# Mutations in a nanobody directed at a UPF0033 domain

The target is a UPF0033 domain-containing protein from the Terrabacteria group: MTTVDAKGYSCPEPVIMLRKAMMAKDNEYTVLVDNTASRENVTRYAEHQGYTVSVSEADGVYTLICRK

The starting binder is a 126-residue nanobody: QVQLQESGGGLVAAGGSLRLSCAASGNISSIEATGWYRQAPGKERELVASIFRSGFLMYADSVKGRFTISRDNAKNTVYLAMASLKPEDTAVYYCAAGSPFFFLYDSDDRDSFAYWGQGTQVTVSS

Backbone model:
């Protein structure tokens, strides 16, 4: 399990960070983002790569769990 | 709908410099990223540099350290400053502007789009 902490970043950086982590080809990634644009962009990228994404939110931080 | 107008191309000796401009007009609020592509005769079009709304920059490895992309928001214009030009930089340079996905990965995505300029020729003589 790899956690990608992308809080404080905006497009395109959260997607680039997840793309780099996915080079390890794990079956699960957790991504933290703090804005809705990053949530949407990371979700779309992860789904494009074949992952299913579960999203939870607390205090303005979105936790995206990406699983194959 | 967005119109993009490139300018600044031309003939330059190797080692020289040029600055390309891409002026955007129309419904530009939908533009989240702008970039430059180039296509040399007989080659596939390649991404050279891009700038995102956040200010994040990307460059192809072949131009890092020689090319600089920048933006003037007051003029809705993106620039490509090209220095230390080499004959292999000879190509038609195209401005593209659109969704960030177009510049990051699959252009077939339903939210992936770009508007294109008509191109400007850059020729670097040896």
């Amino acid at each position: 399990m790899t956690t990608v902490d992308a809080k404080g970043y905006s497009c395109p950086e959260p997607v680039i960070m997840l793309r780099k982590a996915m080079m390890a080809k794990d079956n699960e990634y957790t991504v933290l983002v703090d804005n809705t644009a990053s949530r949407e962009n990371v979700t779309r990228y992860a789904e494009h790569q074949g992952y299913t994404v579960s999203v939870s939110e607390a205090d303005g931080v979105y936790t995206l769990i990406c699983r194959k | 709908q967005v119109q993009l107008q490139e300018s600044g191309g031309g003939l330059v000796a190797a080692g020289g410099s040029l600055r390309l401009s891409c002026a955007a007009s129309g419904n530009i609020s939908s533009i989240e990223a702008t970039g430059w592509y180039r296509q040399a005769p007989g080659k596939e079009r390649e991404l050279v540099a891009s700038i995102f709304r956040s200010g994040f920059l990307m460059y192809a490895d072949s131009v890092k350290g020689r090319f600089t992309i920048s933006r003037d928001n007051a003029k809705n214009t993106v620039y490509l400053a090209m220095a230390s030009l080499k004959p292999e930089d000879t190509a038609v340079y195209y401005c593209a502007a659109g969704s960030p996905f177009f510049f990051l990965y699959d252009s077939d995505d339903r939210d992936s789009f770009a508007y294109w300029g008509q191109g400007t020729q850059v020729t670097v003589s040896s």

Residues are numbered sequentially along each chain, without an antibody numbering scheme. All structures and binding effects come from computational prediction, and none has been measured.

The target site comprises loop residues S10 and C11 and helical residues P12, E13, V15, I16, R19, N41, R44, Y45 and H48. In the binder's CDR2, F52 and F56 rest on target P12, and S54 hydrogen-bonds to the C11 backbone. In CDR3, P100, F101, L104 and Y105 pack across the site, while D109 and D111 form salt bridges with target R44.

Each mutant is compared with the parent sequence, the best design so far. Mutations are always in the binder, and the contact partners named belong to the target.

## S54T+F56N+F101N

With S54T+F56N+F101N, predicted binding deteriorates. The mutant has no reliable pose. Small polar asparagines replace the rings that cover P12, E13 and I16 (F56) and N41 and R44 (F101), while threonine adds a branch at the hydrogen bond to C11. Lost packing is a plausible cause.

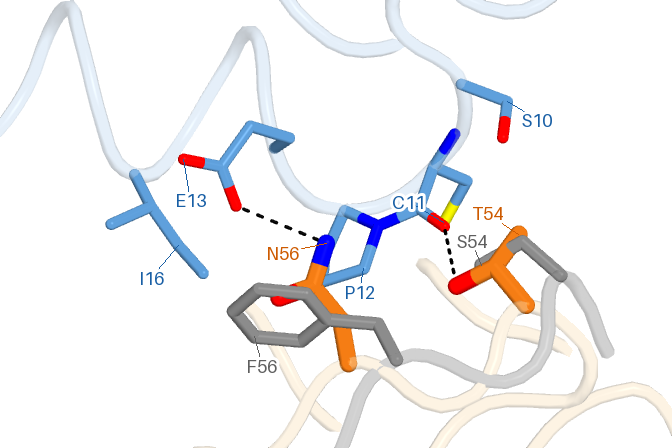
F56N and S54T near target S10, C11, P12, E13 and I16, with old side chains gray, new ones orange and target residues blue. Here and below, any dashes link polar atoms that lie close in one sampled model; the discussion ignores those that don't recur across predictions.

## F56Y+P100V+F101L

Following F56Y+P100V+F101L, the binder is expected to bind much more tightly. Y56 keeps the phenylalanine's contacts. V100 extends from C11 to P12 and N41, and L101 gives up N41 to pack against V15, R44 and Y45. Binder E32, in CDR1, gains a hydrogen bond to N41. The aliphatic pair may fit this partly nonpolar surface better, although no mutation is isolated. This mutant becomes the parent sequence.

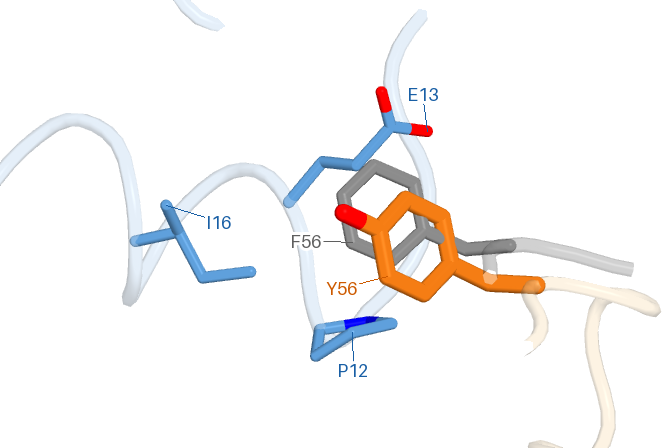
F56Y beside target P12, E13 and I16.

## S54R+L104F+S107G

The S54R+L104F+S107G change severely hurts predicted binding. No dependable pose emerges. Arginine may crowd the C11 backbone, and phenylalanine may be too large for the leucine's place against P12, V15 and I16. S107 has no persistent contact to lose, though glycine could loosen CDR3.

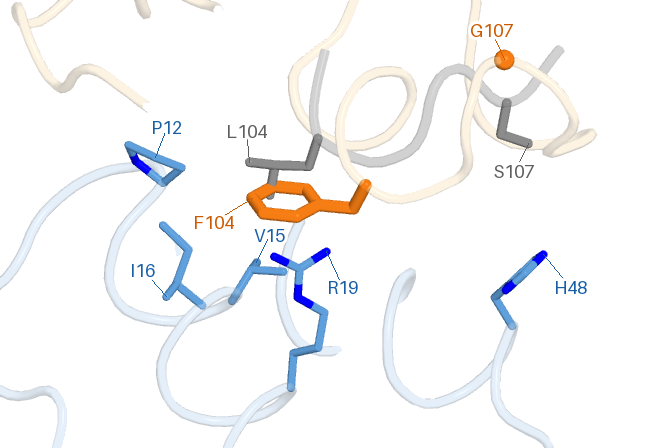
L104F and S107G with target P12, V15, I16, R19 and H48.

## Y105L+D109P

For Y105L+D109P, the computed result is a gain. In the parent sequence, Y105 packs against Y45, and D109 now only grazes H48. L105 reaches both Y45 and H48, while P109 has no lasting contact. Leucine may sit better against these rings, or proline may stiffen CDR3. Both mutations are carried forward.

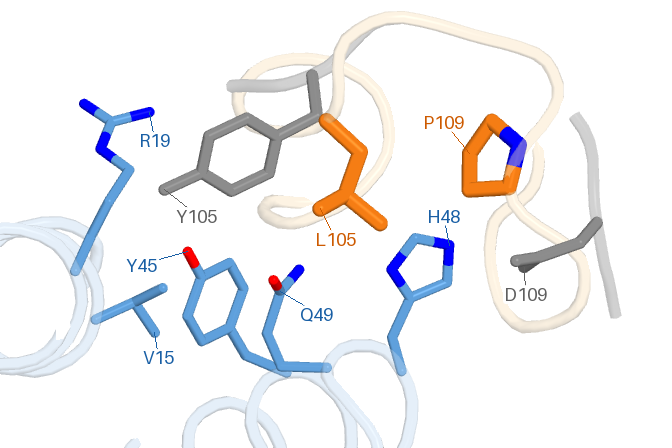
Y105L and D109P near target V15, R19, Y45, H48 and Q49.

## Y56E+L101I+L105V

With Y56E+L101I+L105V, predicted binding deteriorates sharply. The mutant cannot be placed with confidence. Glutamate removes the ring over P12 and I16 and may be repelled by E13. The β-branched residues at 101 and 105 could also reach Y45 less well than the leucines.

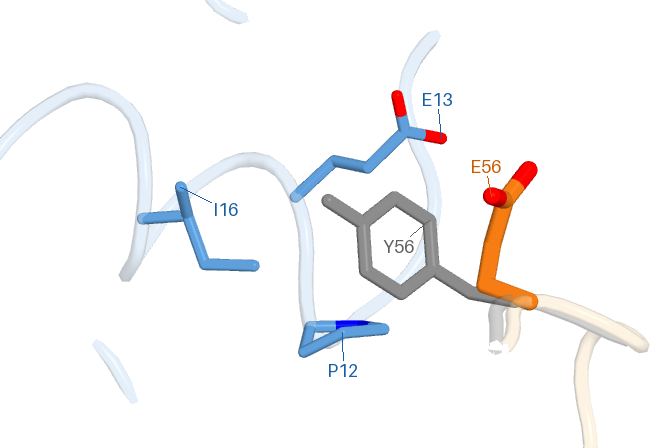
Y56E laid onto the earlier design's pose, with target P12, E13 and I16.

## Y56D+V100Y+L101D

Following Y56D+V100Y+L101D, the binder is expected to bind far less tightly. Its pose is uncertain. Aspartates replace side chains that cover I16 and V15, where burying charge is likely to be costly, and a bulky tyrosine takes the valine's position by P12 and N41.

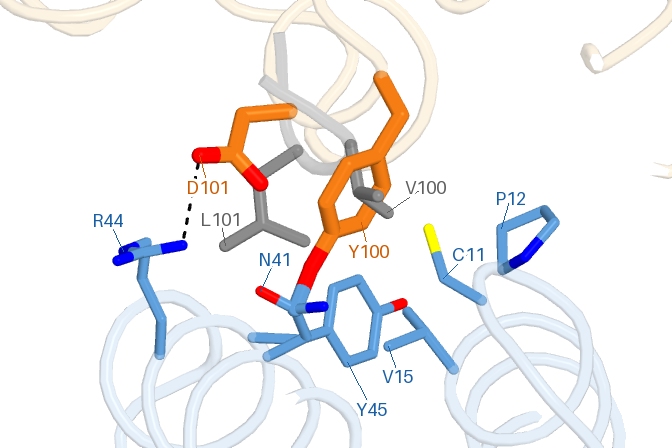
V100Y and L101D among target C11, P12, V15, N41, R44 and Y45.

## F52G+L101A

The F52G+L101A change greatly hurts modelled binding. No convincing complex forms. Glycine deletes the ring resting on P12, and alanine is probably too short to span V15, R44 and Y45. Both mutations remove hydrophobic surface.

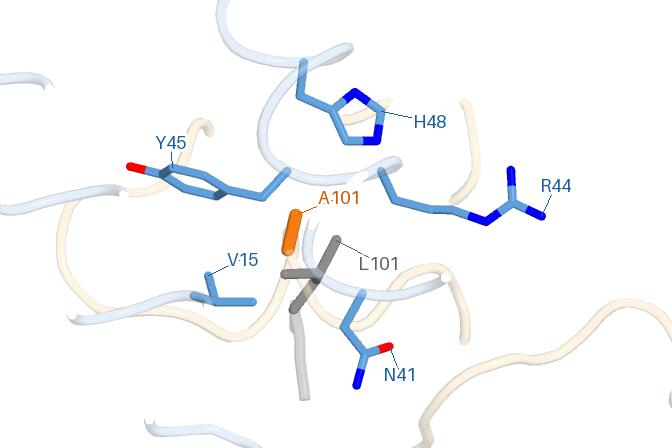
L101A facing target V15, N41, R44, Y45 and H48.

## Y56H+L104Q

For Y56H+L104Q, the prediction is a large loss. The binding position is unresolved. Y56 and L104 both cover P12 and I16, and their more polar replacements probably suit that patch poorly. The backbone hydrogen bond from L104 to R19 may also depend on the loop staying seated.

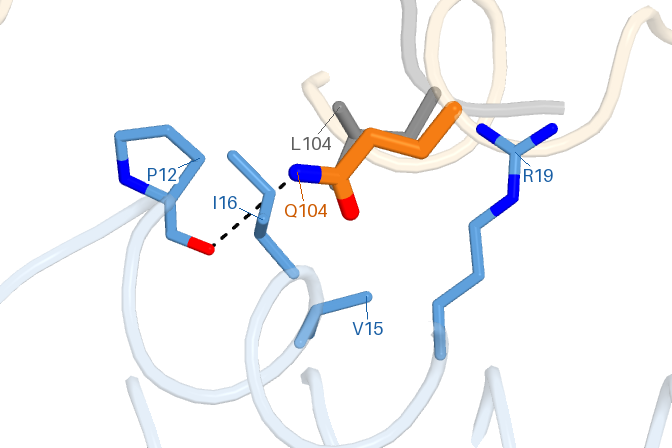
L104Q against target P12, V15, I16 and R19.

## F52S+S54T+V100R

With F52S+S54T+V100R, predicted binding falls steeply. There is again no reliable pose. Serine removes the ring on P12, threonine alters the residue bonded to C11, and arginine puts a long cation where valine meets P12 and N41, near the like-charged R44. Any of these could contribute.

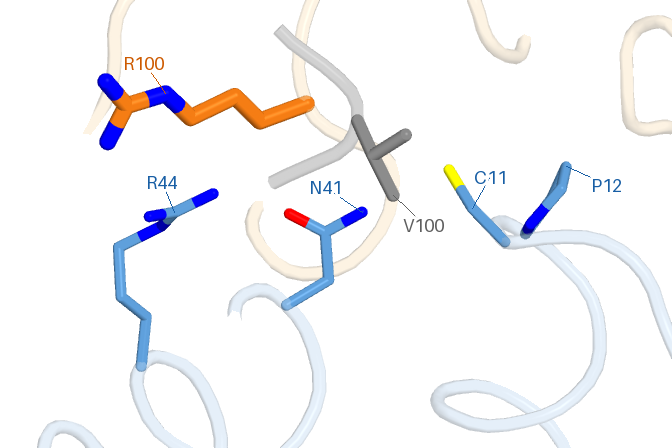
V100R near target C11, P12, N41 and R44.

## F52N+L104Y

Following F52N+L104Y, much weaker binding is expected. The mutant lacks a trustworthy pose. Both original residues pack on P12, and asparagine may cover it too little while tyrosine may overfill the space by V15 and I16.

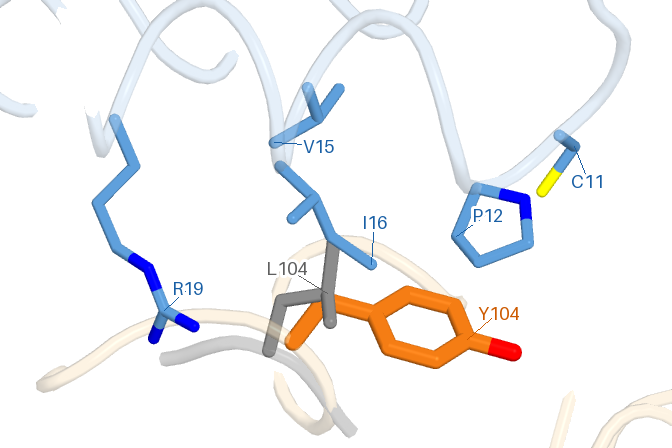
L104Y with target C11, P12, V15, I16 and R19.

## V100L+L101F

The V100L+L101F change strongly hurts predicted binding. No pose is assigned with confidence. Both side chains stay hydrophobic but grow, suggesting limited room among P12, V15, N41 and Y45. F101 does fit beside P100 in the starting design, so the combination may be what matters.

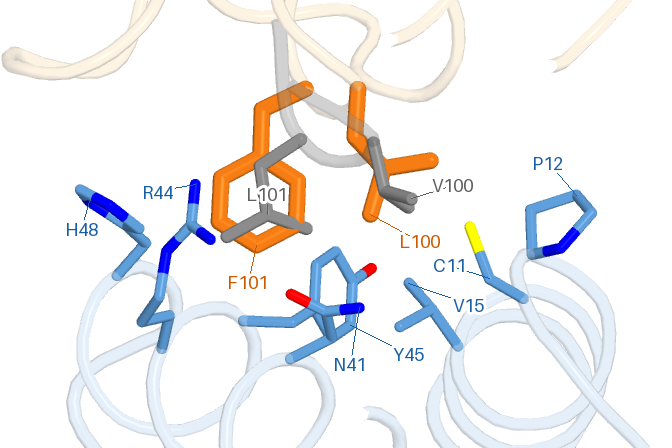
L101F and V100L among target C11, P12, V15, N41, R44, Y45 and H48.

## L104I

For L104I, the computed result is roughly neutral. Isoleucine keeps the packing against P12, V15 and I16 and adds Y45, but the backbone hydrogen bond to R19 disappears. These changes may offset one another, and the position appears to accept either aliphatic isomer. The parent sequence keeps L104.

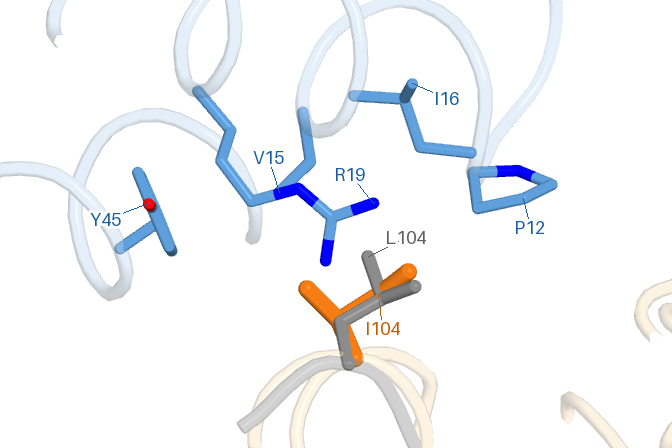
L104I beside target P12, V15, I16, R19 and Y45.

## M58E

With M58E, predicted binding deteriorates markedly. M58, in CDR2, makes no persistent contact, whereas E58 forms a salt bridge with R19. However, binder E32 and V100 both lose their contacts with N41. The new ion pair may shift the binder at the expense of the other side of the interface.

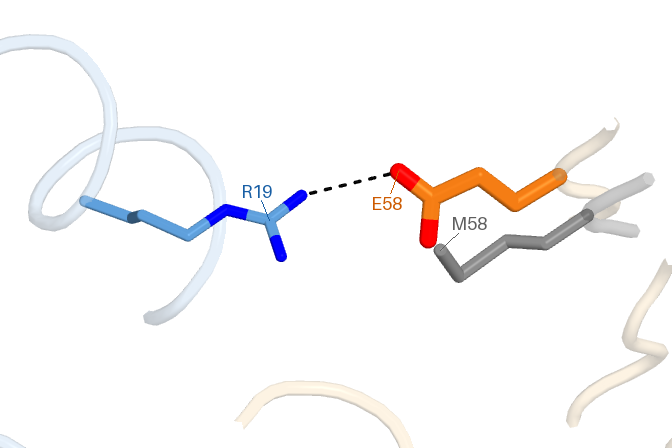
M58E and target R19.

## D108P

Following D108P, the binder is expected to bind more tightly. D108 has no regular partner, and P108 only brushes H48. The backbone of binder S107 gains a hydrogen bond to H48, while L105 loses its packing there. Proline probably acts indirectly, by restricting CDR3 to a shape that presents this backbone. D108P joins the parent sequence.

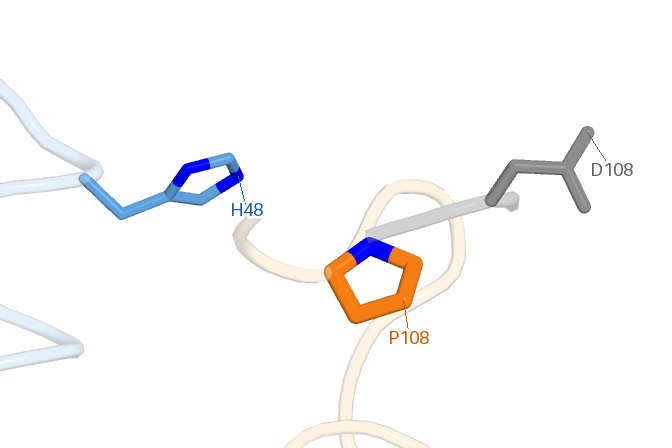
D108P near target H48, with the old binder laid onto the new pose.

## E32T+L101V

The E32T+L101V change badly hurts modelled binding. The pose becomes unreliable. Both side chains shorten, so threonine may fall short of the hydrogen bond to N41, and valine may not bridge V15, R44 and Y45.

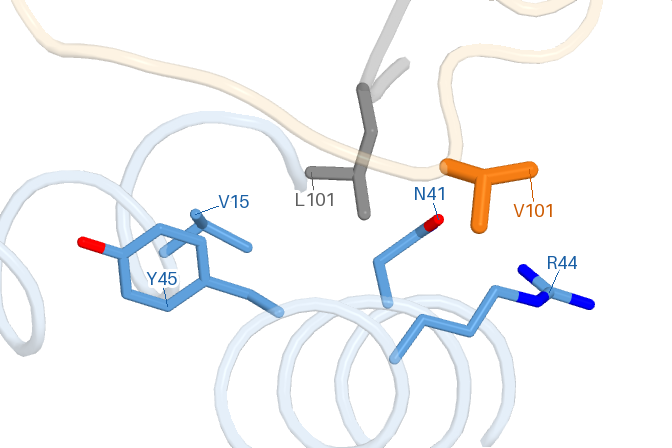
L101V laid onto the earlier design's pose, with target V15, N41, R44 and Y45.

## L105R

For L105R, the prediction is a loss. L105 packs against Y45, whereas R105 makes no sustained contact. A flexible, charged side chain seems a poor substitute for a nonpolar one on this ring.

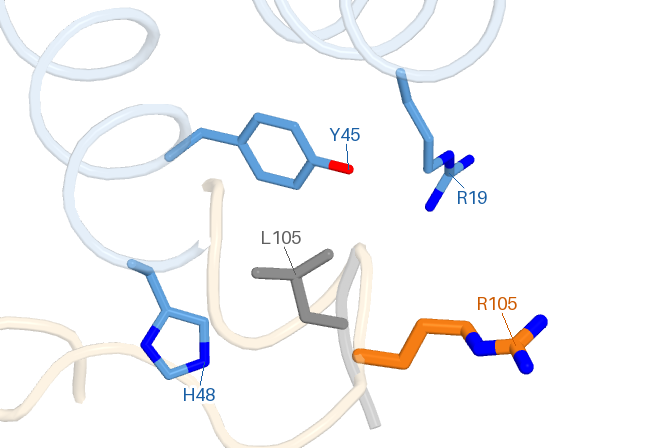
L105R near target R19, Y45 and H48.

## V100P+L104F+L105Y

With V100P+L104F+L105Y, predicted binding drops sharply. No credible pose remains. Positions 100 and 105 revert to their starting residues, replacing the valine on C11, P12 and N41 and the leucine on Y45. Phenylalanine may again crowd P12, V15 and I16, but L104F is never tested alone.

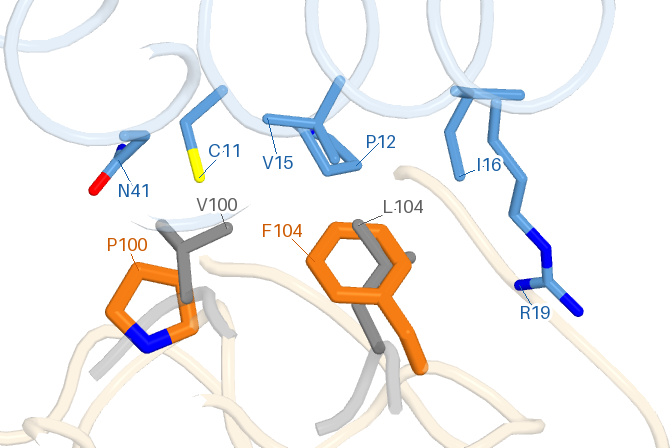
L104F and V100P with target C11, P12, V15, I16, R19 and N41.

## The resulting design

The best design carries F56Y+P100V+F101L+Y105L+D108P+D109P: QVQLQESGGGLVAAGGSLRLSCAASGNISSIEATGWYRQAPGKERELVASIFRSGYLMYADSVKGRFTISRDNAKNTVYLAMASLKPEDTAVYYCAAGSVLFFLLDSPPRDSFAYWGQGTQVTVSS

It is predicted to bind far better than the starting nanobody, and its modelled interface is moderately confident.

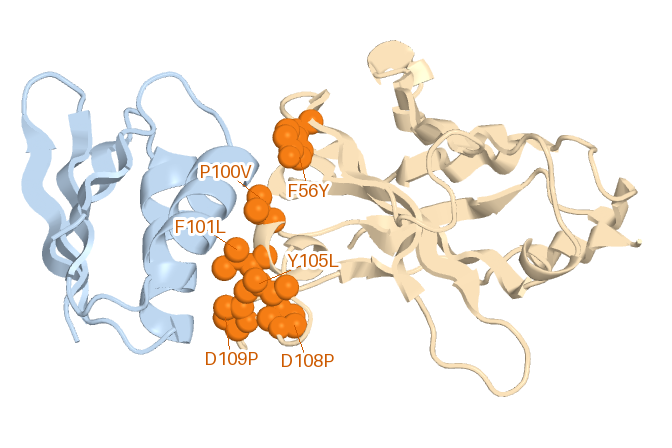
The final complex, with the target pale blue, the binder pale orange and side chains that differ from the start as orange spheres.

## What the target wants from a binder

The predictions favor close hydrophobic coverage of target P12, V15, I16 and Y45. In CDR2, this means aromatic rings at binder 52 and 56. In CDR3, it means valine at 100, leucine at 101 and 105, and leucine or isoleucine at 104.

Polar contacts surround this core: binder E32 with target N41, S54 with the C11 backbone, D111 with R44, and the backbones of L104 and S107 with R19 and H48. Prolines at 108 and 109 lie near H48, where P109 packs in the final model, and may hold the loop in shape. Only the proline at 108 shows a predicted benefit in isolation.

The predictions argue against arginine at 105 and glutamate at 58, despite the latter's salt bridge. They also disfavor polar or shortened replacements at 52, 56 and 101, larger residues at 100, and aromatic or polar residues at 104. These last preferences are less certain, because they rest on mutants with several simultaneous changes.